# A helical minibinder against a Streptomyces pyridoxamine 5'-phosphate oxidase family protein

Target, a pyridoxamine 5'-phosphate oxidase family protein from an unclassified Streptomyces (possibly one domain of it): MSPNDAFRALDRQECLRLLTKVPVGRVVYTRQALPAVLPINFSLDTDASVLLCTSPASDLVHAINGVVVAFEADEFDAATRSGWSVVVTGRATVVTDPAEHERLSQTGPTSWMPLRDTVFVRIESELVTGRELRGALSTQ

Starting binder, 79 residues: SKKRERELAATRRALTDVAPNIEQIKKDIAEADRAIAESESEEEKKALRKEKDDLKALLLHFENLQKKLEKIEAKLEAA

The two are predicted to dock like this:
């Protein structure tokens, strides 16, 4: 039996469902020619894109506008050795249209850290991949 | 005003985006129900029920977005 029998590849719909279960993920990008990872609040918008909120002073905003990035979220249970991870790879765009910004202020994610002003970043869900680890122990 | 018109357009575009997602998820739930009813495996039924619960959570997310957008649309139309 292949070692990969413990891991199941997830389809797009399964991945999107799992993304609604956690409020925080990590954006993975390039900053000054080095890899960077930033934990960040997110939600799925109406088109299933990943919507981030952050400060306009954040280096993230400068680094990722118009660039393909990765976004990752996961949830694991150490006791059962089970869980899932999802990666969204797509173009990131800073939301500059005032009407869209106003709409997102009413329906989008809110940062758990206090922000004086908010900027929204949209990551297109162009490529969505995921893996599920079923634990060696059956759930009780 | 032009600001109100642009906000209404953005709201309507978001509503247009969310509707097919809601409809597809409803179809997926119905298919899970059918698969549960046809299955003779208790392990398969348990997996399908978990999938259905996850689909319901996704549906709730998009339905909540839709409800917020409808309220925004109504307010903008009334102004």
């Amino acid at each position: 039996m292949s070692p990969n029998d413990a891991f199941r590849a997830l389809d797009r719909q399964e991945c999107l469902r799992l993304l609604t279960k956690v409020p925080v993920g990590r954006v993975v990008y390039t900053r000054q020619a080095l890899p960077a990872v930033l934990p960040i609040n997110f939600s799925l918008d109406t088109d299933a894109s990943v919507l981030l909120c952050t400060s306009p002073a954040s280096d993230l905003v400068h680094a990722i506008n118009g660039v393909v990035v990765a976004f990752e979220a996961d949830e694991f249970d150490a006791a059962t050795r089970s869980g899932w991870s999802v990666v969204v790879t797509g173009r990131a765009t800073v939301v500059t249209d005032p009407a869209e910004h106003e709409r997102l202020s009413q329906t989008g994610p809110t940062s758990w850290m206090p922000l004086r002003d908010t900027v929204f970043v949209r990551i297109e869900s162009e490529l969505v991949t995921g893996r599920e680890l079923r634990g060696a122990l059956s759930t009780q | 005003s032009k600001k109100r018109e642009r906000e209404l357009a953005a709201t309507r575009r978001a509503l247009t985006d969310v509707a097919p997602n809601i409809e597809q998820i409803k179809k997926d739930i119905a298919e899970a129900d059918r698969a549960i009813a046809e299955s003779e495996s208790e392990e398969e039924k348990k997996a399908l029920r978990k999938e259905k619960d996850d689909l319901k959570a996704l549906l709730l997310h998009f339905e909540n977005l839709q409800k917020k957008l409808e309220k925004i649309e109504a307010k903008l139309e009334a102004a």

The site is centered on a target loop carrying T46 and D47, next to the strand residues L44 and D45. One target helix contributes Q13, L16, R17, T20 and K21, and another contributes A99, E102, R103, Q106 and T107. The binder lays two helices across this surface.

Nothing here is measured in a lab: every structure and outcome is a computed prediction. Substitutions are always in the binder, and each mutant is built on and compared with the running best, initially the starting design.

## The T46 loop and the R103–T107 stretch

What does D17E/F62M do? Binder D17 lies against target T46 and D47, close to the latter's negative charge, and binder F62 also rests on T46.

Result: The mutant is predicted to bind much more weakly and is dropped. E17 adds a hydrogen bond to target T46 but remains near D47, while M62 only grazes target D45 and T46. Losing the aromatic ring's packing may be costly, though either substitution could be responsible.

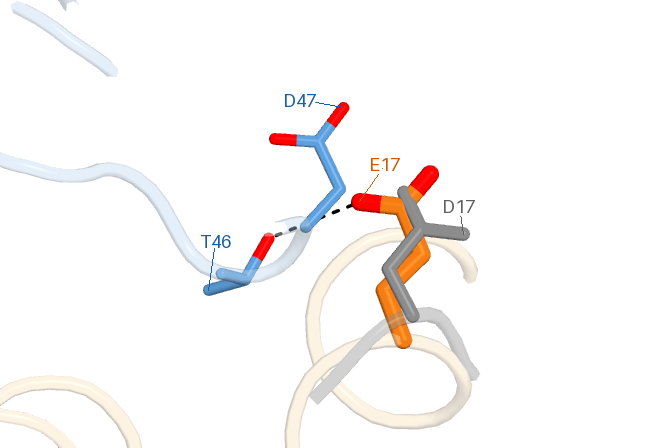
Binder D17E beside target T46 and D47, with the old side chain in gray, the new one in orange and target residues in blue. Here and below, any dashes link polar atoms that lie close in one sampled model; the text follows the consensus of the predictions, so the two can differ.

How does V18A fare? Binder V18 sets its branched, nonpolar side chain against target T46.

Result: It scores below the running best. A18 still reaches T46, and the backbone of binder A14 gains a hydrogen bond to that threonine. Alanine probably covers it less fully than valine does.

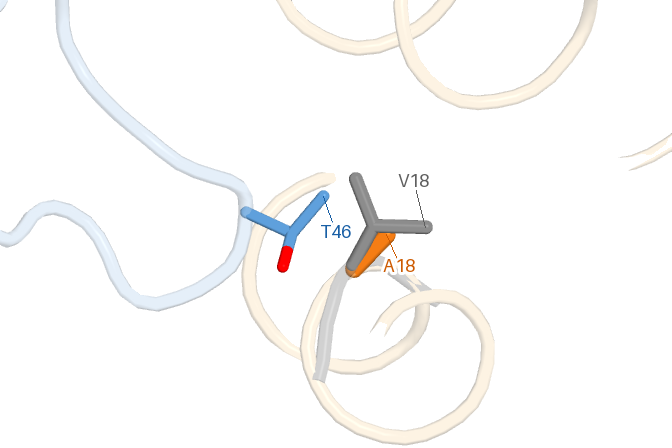
Binder V18A next to target T46.

What follows from K68L? Binder K68, on the second helix, leans on target T107.

Result: The modelled interface deteriorates sharply, and the binder can no longer be placed with confidence. Lysine's reach or charged tip may suit this polar edge, but there are no reliable new contacts to test that idea.

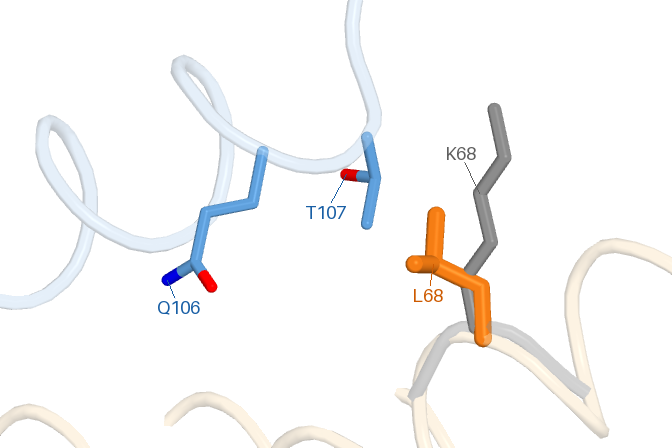
Binder K68L, overlaid on the earlier design's pose, with target Q106 and T107.

What is the effect of A14S? Binder A14 presents its methyl group to target R103.

Result: Binding is predicted to be weaker. S14 keeps the contact and adds a hydrogen bond to R103. That bond may not repay the cost of taking a hydroxyl out of water.

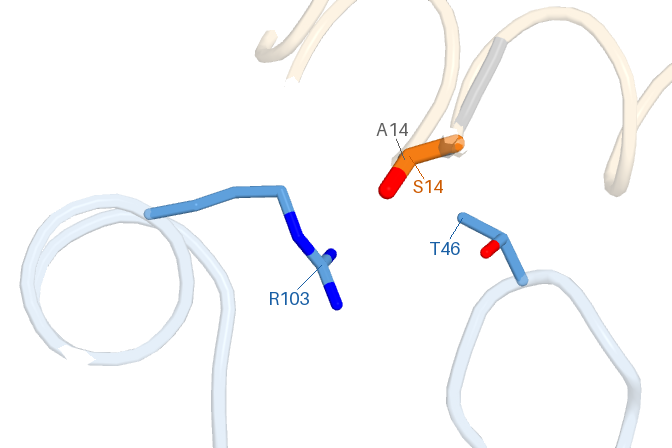
Binder A14S with target T46 and R103.

What happens with N21F? Binder N21 forms a hydrogen bond with the backbone of target T46.

Result: The mutant scores far below the running best. F21 cannot make that bond and merely brushes target A48. Elsewhere, binder E51 gains a salt bridge to target R17, and binder L58 trades target L16 for T20. The asparagine probably helps hold the loop in register.

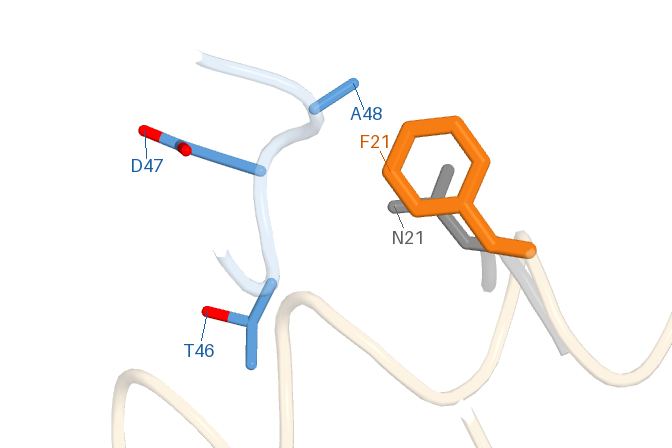
Binder N21F beside target T46, D47 and A48.

How does the interface respond to I72S? Binder I72, late in the second helix, sits against target Q106.

Result: Predicted binding is much weaker. S72 hardly reaches Q106, which suggests that even this polar target residue is best met by a sizeable nonpolar side chain.

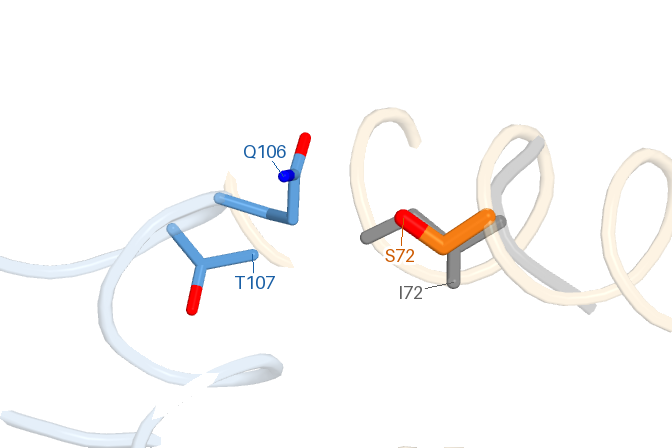
Binder I72S near target Q106 and T107.

What about A14Q? The running best still has alanine here, touching target R103.

Result: The modelled interface deteriorates greatly, and no dependable placement emerges. Taken with A14S, this suggests that the position favors a small, nonpolar residue. The starting design remains the running best.

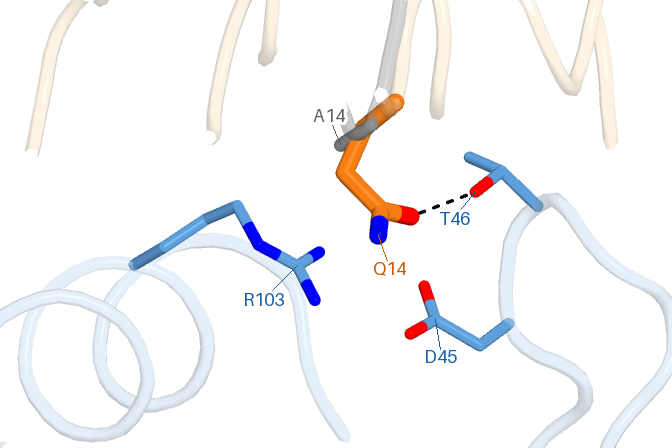
Binder A14Q with target D45, T46 and R103.

## The patches around A99 and R17

What does A10V/E51D do? Binder A10 touches target A99, while binder E51 makes only a glancing contact with target R17.

Result: The mutant is predicted to bind more tightly, and both substitutions enter the running best. V10 spreads over target A99, E100 and R103, and D51 forms a salt bridge with target R17. Binder A14 loses R103 and now rests on target T46. Broader packing and a better-placed charge are both plausible causes, and this mutant cannot separate them.

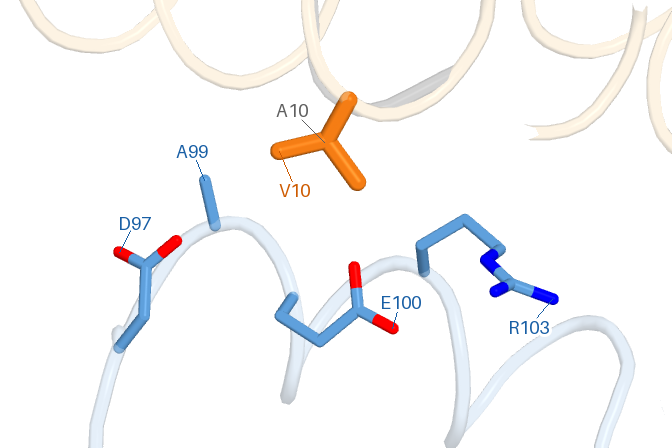
Binder A10V with target D97, A99, E100 and R103.

How does L55W fare? Binder L55 lies along target R17.

Result: The modelled interface improves, so W55 joins V10 and D51 in the running best. The tryptophan spans target Q13 and R17. Binder D28 gains a hydrogen bond to Q13 and binder D54 a salt bridge to R17, although binder H61 loses target T20 and binder L65 loses target T107. A broad aromatic ring suits long glutamine and arginine side chains, and it may steady them for neighboring polar partners.

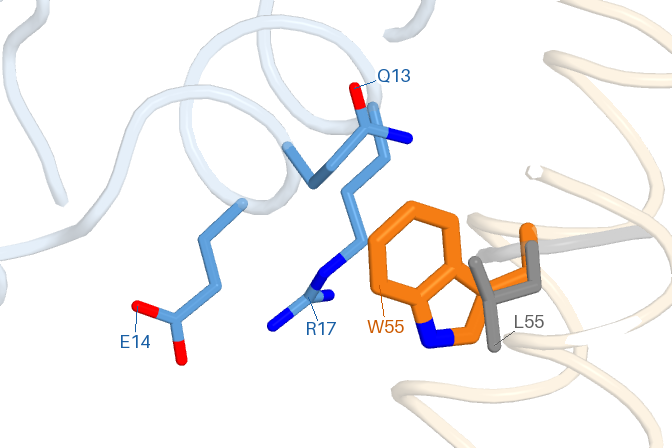
Binder L55W with target Q13, E14 and R17.

## The rim near D47, T20 and Q13

What is the effect of D17P/A57N? Binder D17 contacts target T46 and the like-charged D47, and binder A57 just skims target T20.

Result: The mutant scores below the running best and is set aside. P17 keeps both contacts without the charge clash, and N57 stays marginal. Binder A14 shifts its packing back to target R103 while its backbone bonds to T46, and binder D51 comes near the like charge of target E132. Proline and asparagine are both less comfortable in helices than the residues they replace, but the contacts give no clear cause.

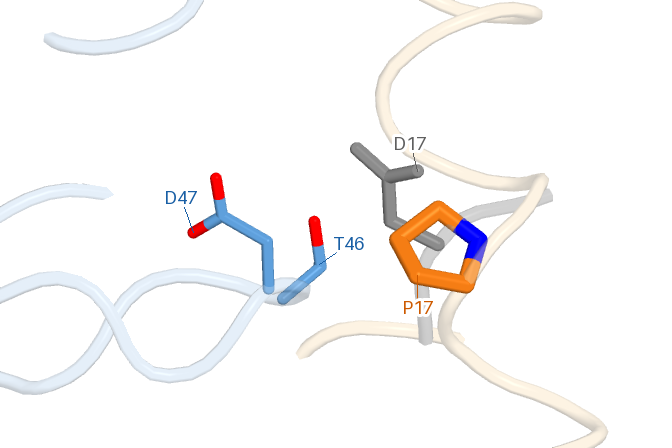
Binder D17P beside target T46 and D47.

And D17P/I25T? The same aspartate, facing target T46 and D47, changes along with binder I25, which has only a faint contact with target Q13.

Result: It scores level with the running best, which stays as it is. P17 again touches T46 and D47, T25 remains peripheral, and binder W55 picks up target E14. Proline therefore appears tolerable here, pointing to A57N in the previous mutant, though I25T could be masking a cost.

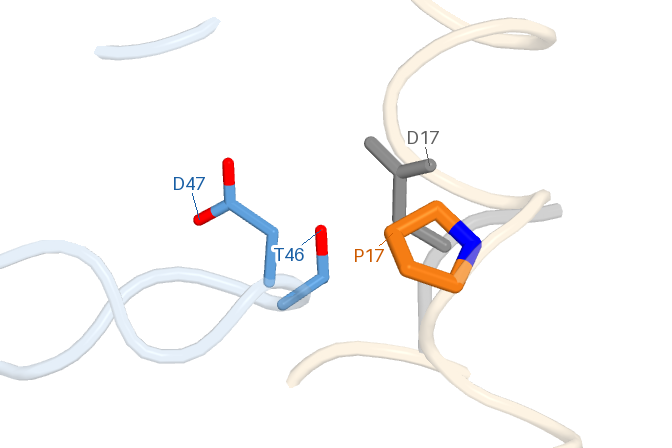
Binder D17P, from the D17P/I25T mutant, with target T46 and D47.

## The basic face at R17 and K21

What happens with D54Y/L58E? Binder D54 forms salt bridges with target R17 and K21, and binder L58 nestles against target L16, R17 and T20.

Result: The mutant is predicted to bind far more weakly. Y54 touches target L18 and K21 but makes no salt bridge. E58 pairs with target R17 and makes a backbone hydrogen bond to T20, yet gives up L16. Binder D51 loses its bridge to R17, and binder D28 switches from target Q13 to R17. The new pairings apparently cannot replace the original charge network and nonpolar packing, though the blame cannot be divided.

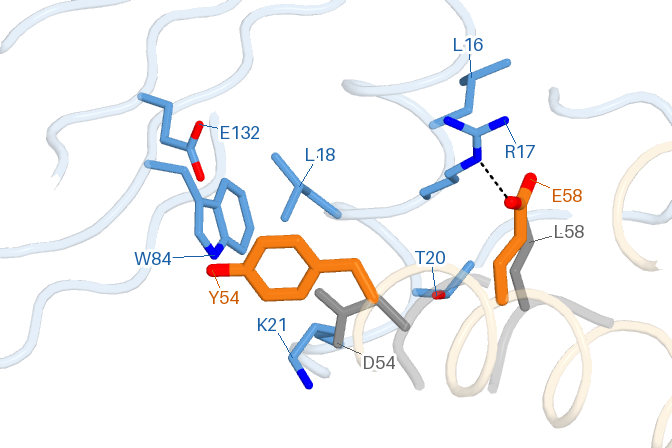
Binder D54Y/L58E with target L16, R17, L18, T20, K21, W84 and E132.

What follows from D51W/W55E? Binder D51 is salt-bridged to target R17, and binder W55 covers target Q13 and R17.

Result: The modelled interface deteriorates. W51 touches R17 and E55 bridges to it, but position 55 no longer reaches Q13. The D28 and D54 bonds that arrived with L55W also disappear. An acid and a ring still flank the arginine, so their placement seems to matter.

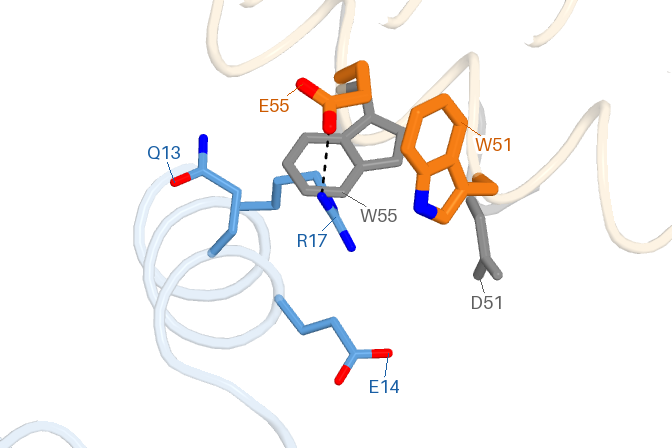
Binder D51W/W55E with target Q13, E14 and R17.

## Across the site, from D97 to L16

How does R6E/A14F fare? In the running best, binder R6 forms a salt bridge with target D97, and binder A14 rests on target T46.

Result: Weaker binding is predicted. E6 loses the bridge and only grazes target A99. F14 touches target T46, E100 and R103, and binder R13 gains a salt bridge to E100. The charge reversal may be responsible, or the ring may crowd a spot suited to alanine.

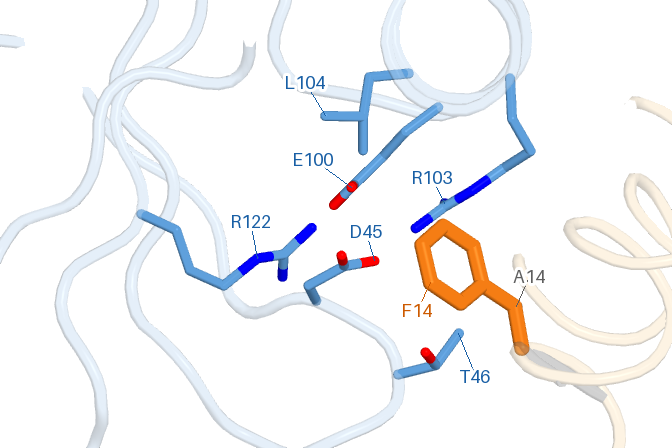
Binder A14F with target D45, T46, E100, R103, L104 and R122.

What does V18T do? Binder V18 still lies against target T46.

Result: The mutant scores far below the running best. T18 keeps the contact, so the contacts alone do not explain the drop. Threonine has nearly valine's shape but swaps a methyl for a hydroxyl. Together with V18A, this suggests that both bulk and nonpolar character count.

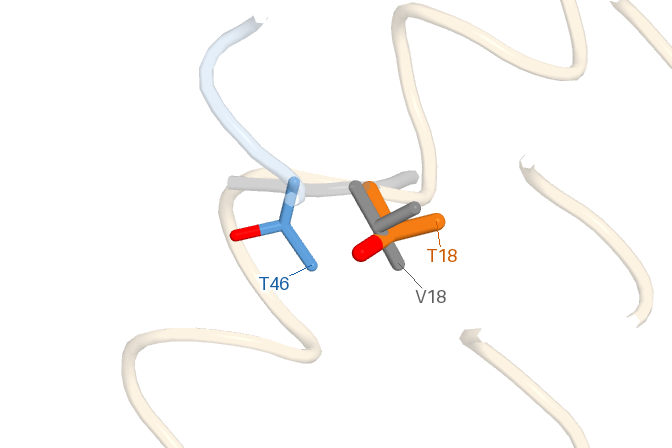
Binder V18T next to target T46.

What is the effect of D28E/L58M? Binder D28 hydrogen-bonds to target Q13, and binder L58 contacts target L16, R17 and T20.

Result: Predicted binding is essentially unchanged, and neither substitution is kept. E28 loses the hydrogen bond, while M58 preserves all of leucine's partners. Binder F62 gains target L44, and binder L65 regains target T107. Methionine seems an adequate nonpolar substitute, and the Q13 bond may be dispensable, unless the effects cancel.

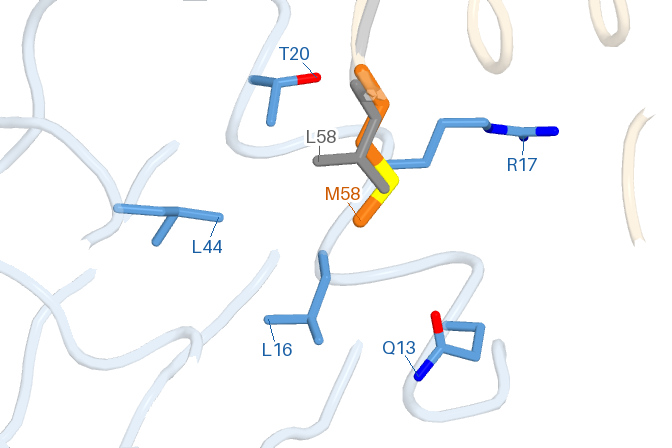
Binder L58M with target Q13, L16, R17, T20 and L44.

## What the target wants

The best design overall carries A10V/E51D/L55W. It scores far above the start, and its interface is predicted with confidence.

Final binder: SKKRERELAVTRRALTDVAPNIEQIKKDIAEADRAIAESESEEEKKALRKDKDDWKALLLHFENLQKKLEKIEAKLEAA

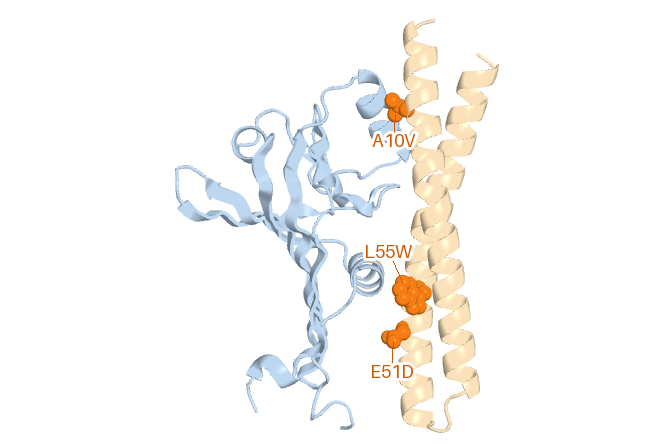
The whole final complex, with the target in pale blue, the binder in pale orange and side chains that differ from the start as orange spheres.

At the target's T46 loop, the predictions favor close nonpolar cover from binder A14, V18 and probably F62, with binder N21 bonding to the loop's backbone. Along the target's A99–T107 helix, they favor keeping binder K68 and I72. Binder V10 and R6 also look useful, although neither is tested alone.

Around target R17, the clearest predicted gain comes from tryptophan at binder position 55. The favored arrangement adds aspartates at binder 51 and 54, facing target R17 and K21, and leucine or methionine at binder 58, against target L16 and T20.

The predictions argue against polar or larger residues at binder 14, a smaller or polar residue at 18 or 72, a ring at 21 and leucine at 68. They also discourage rearranging the acids and the aromatic ring around target R17, or trading nonpolar packing for an extra hydrogen bond or salt bridge.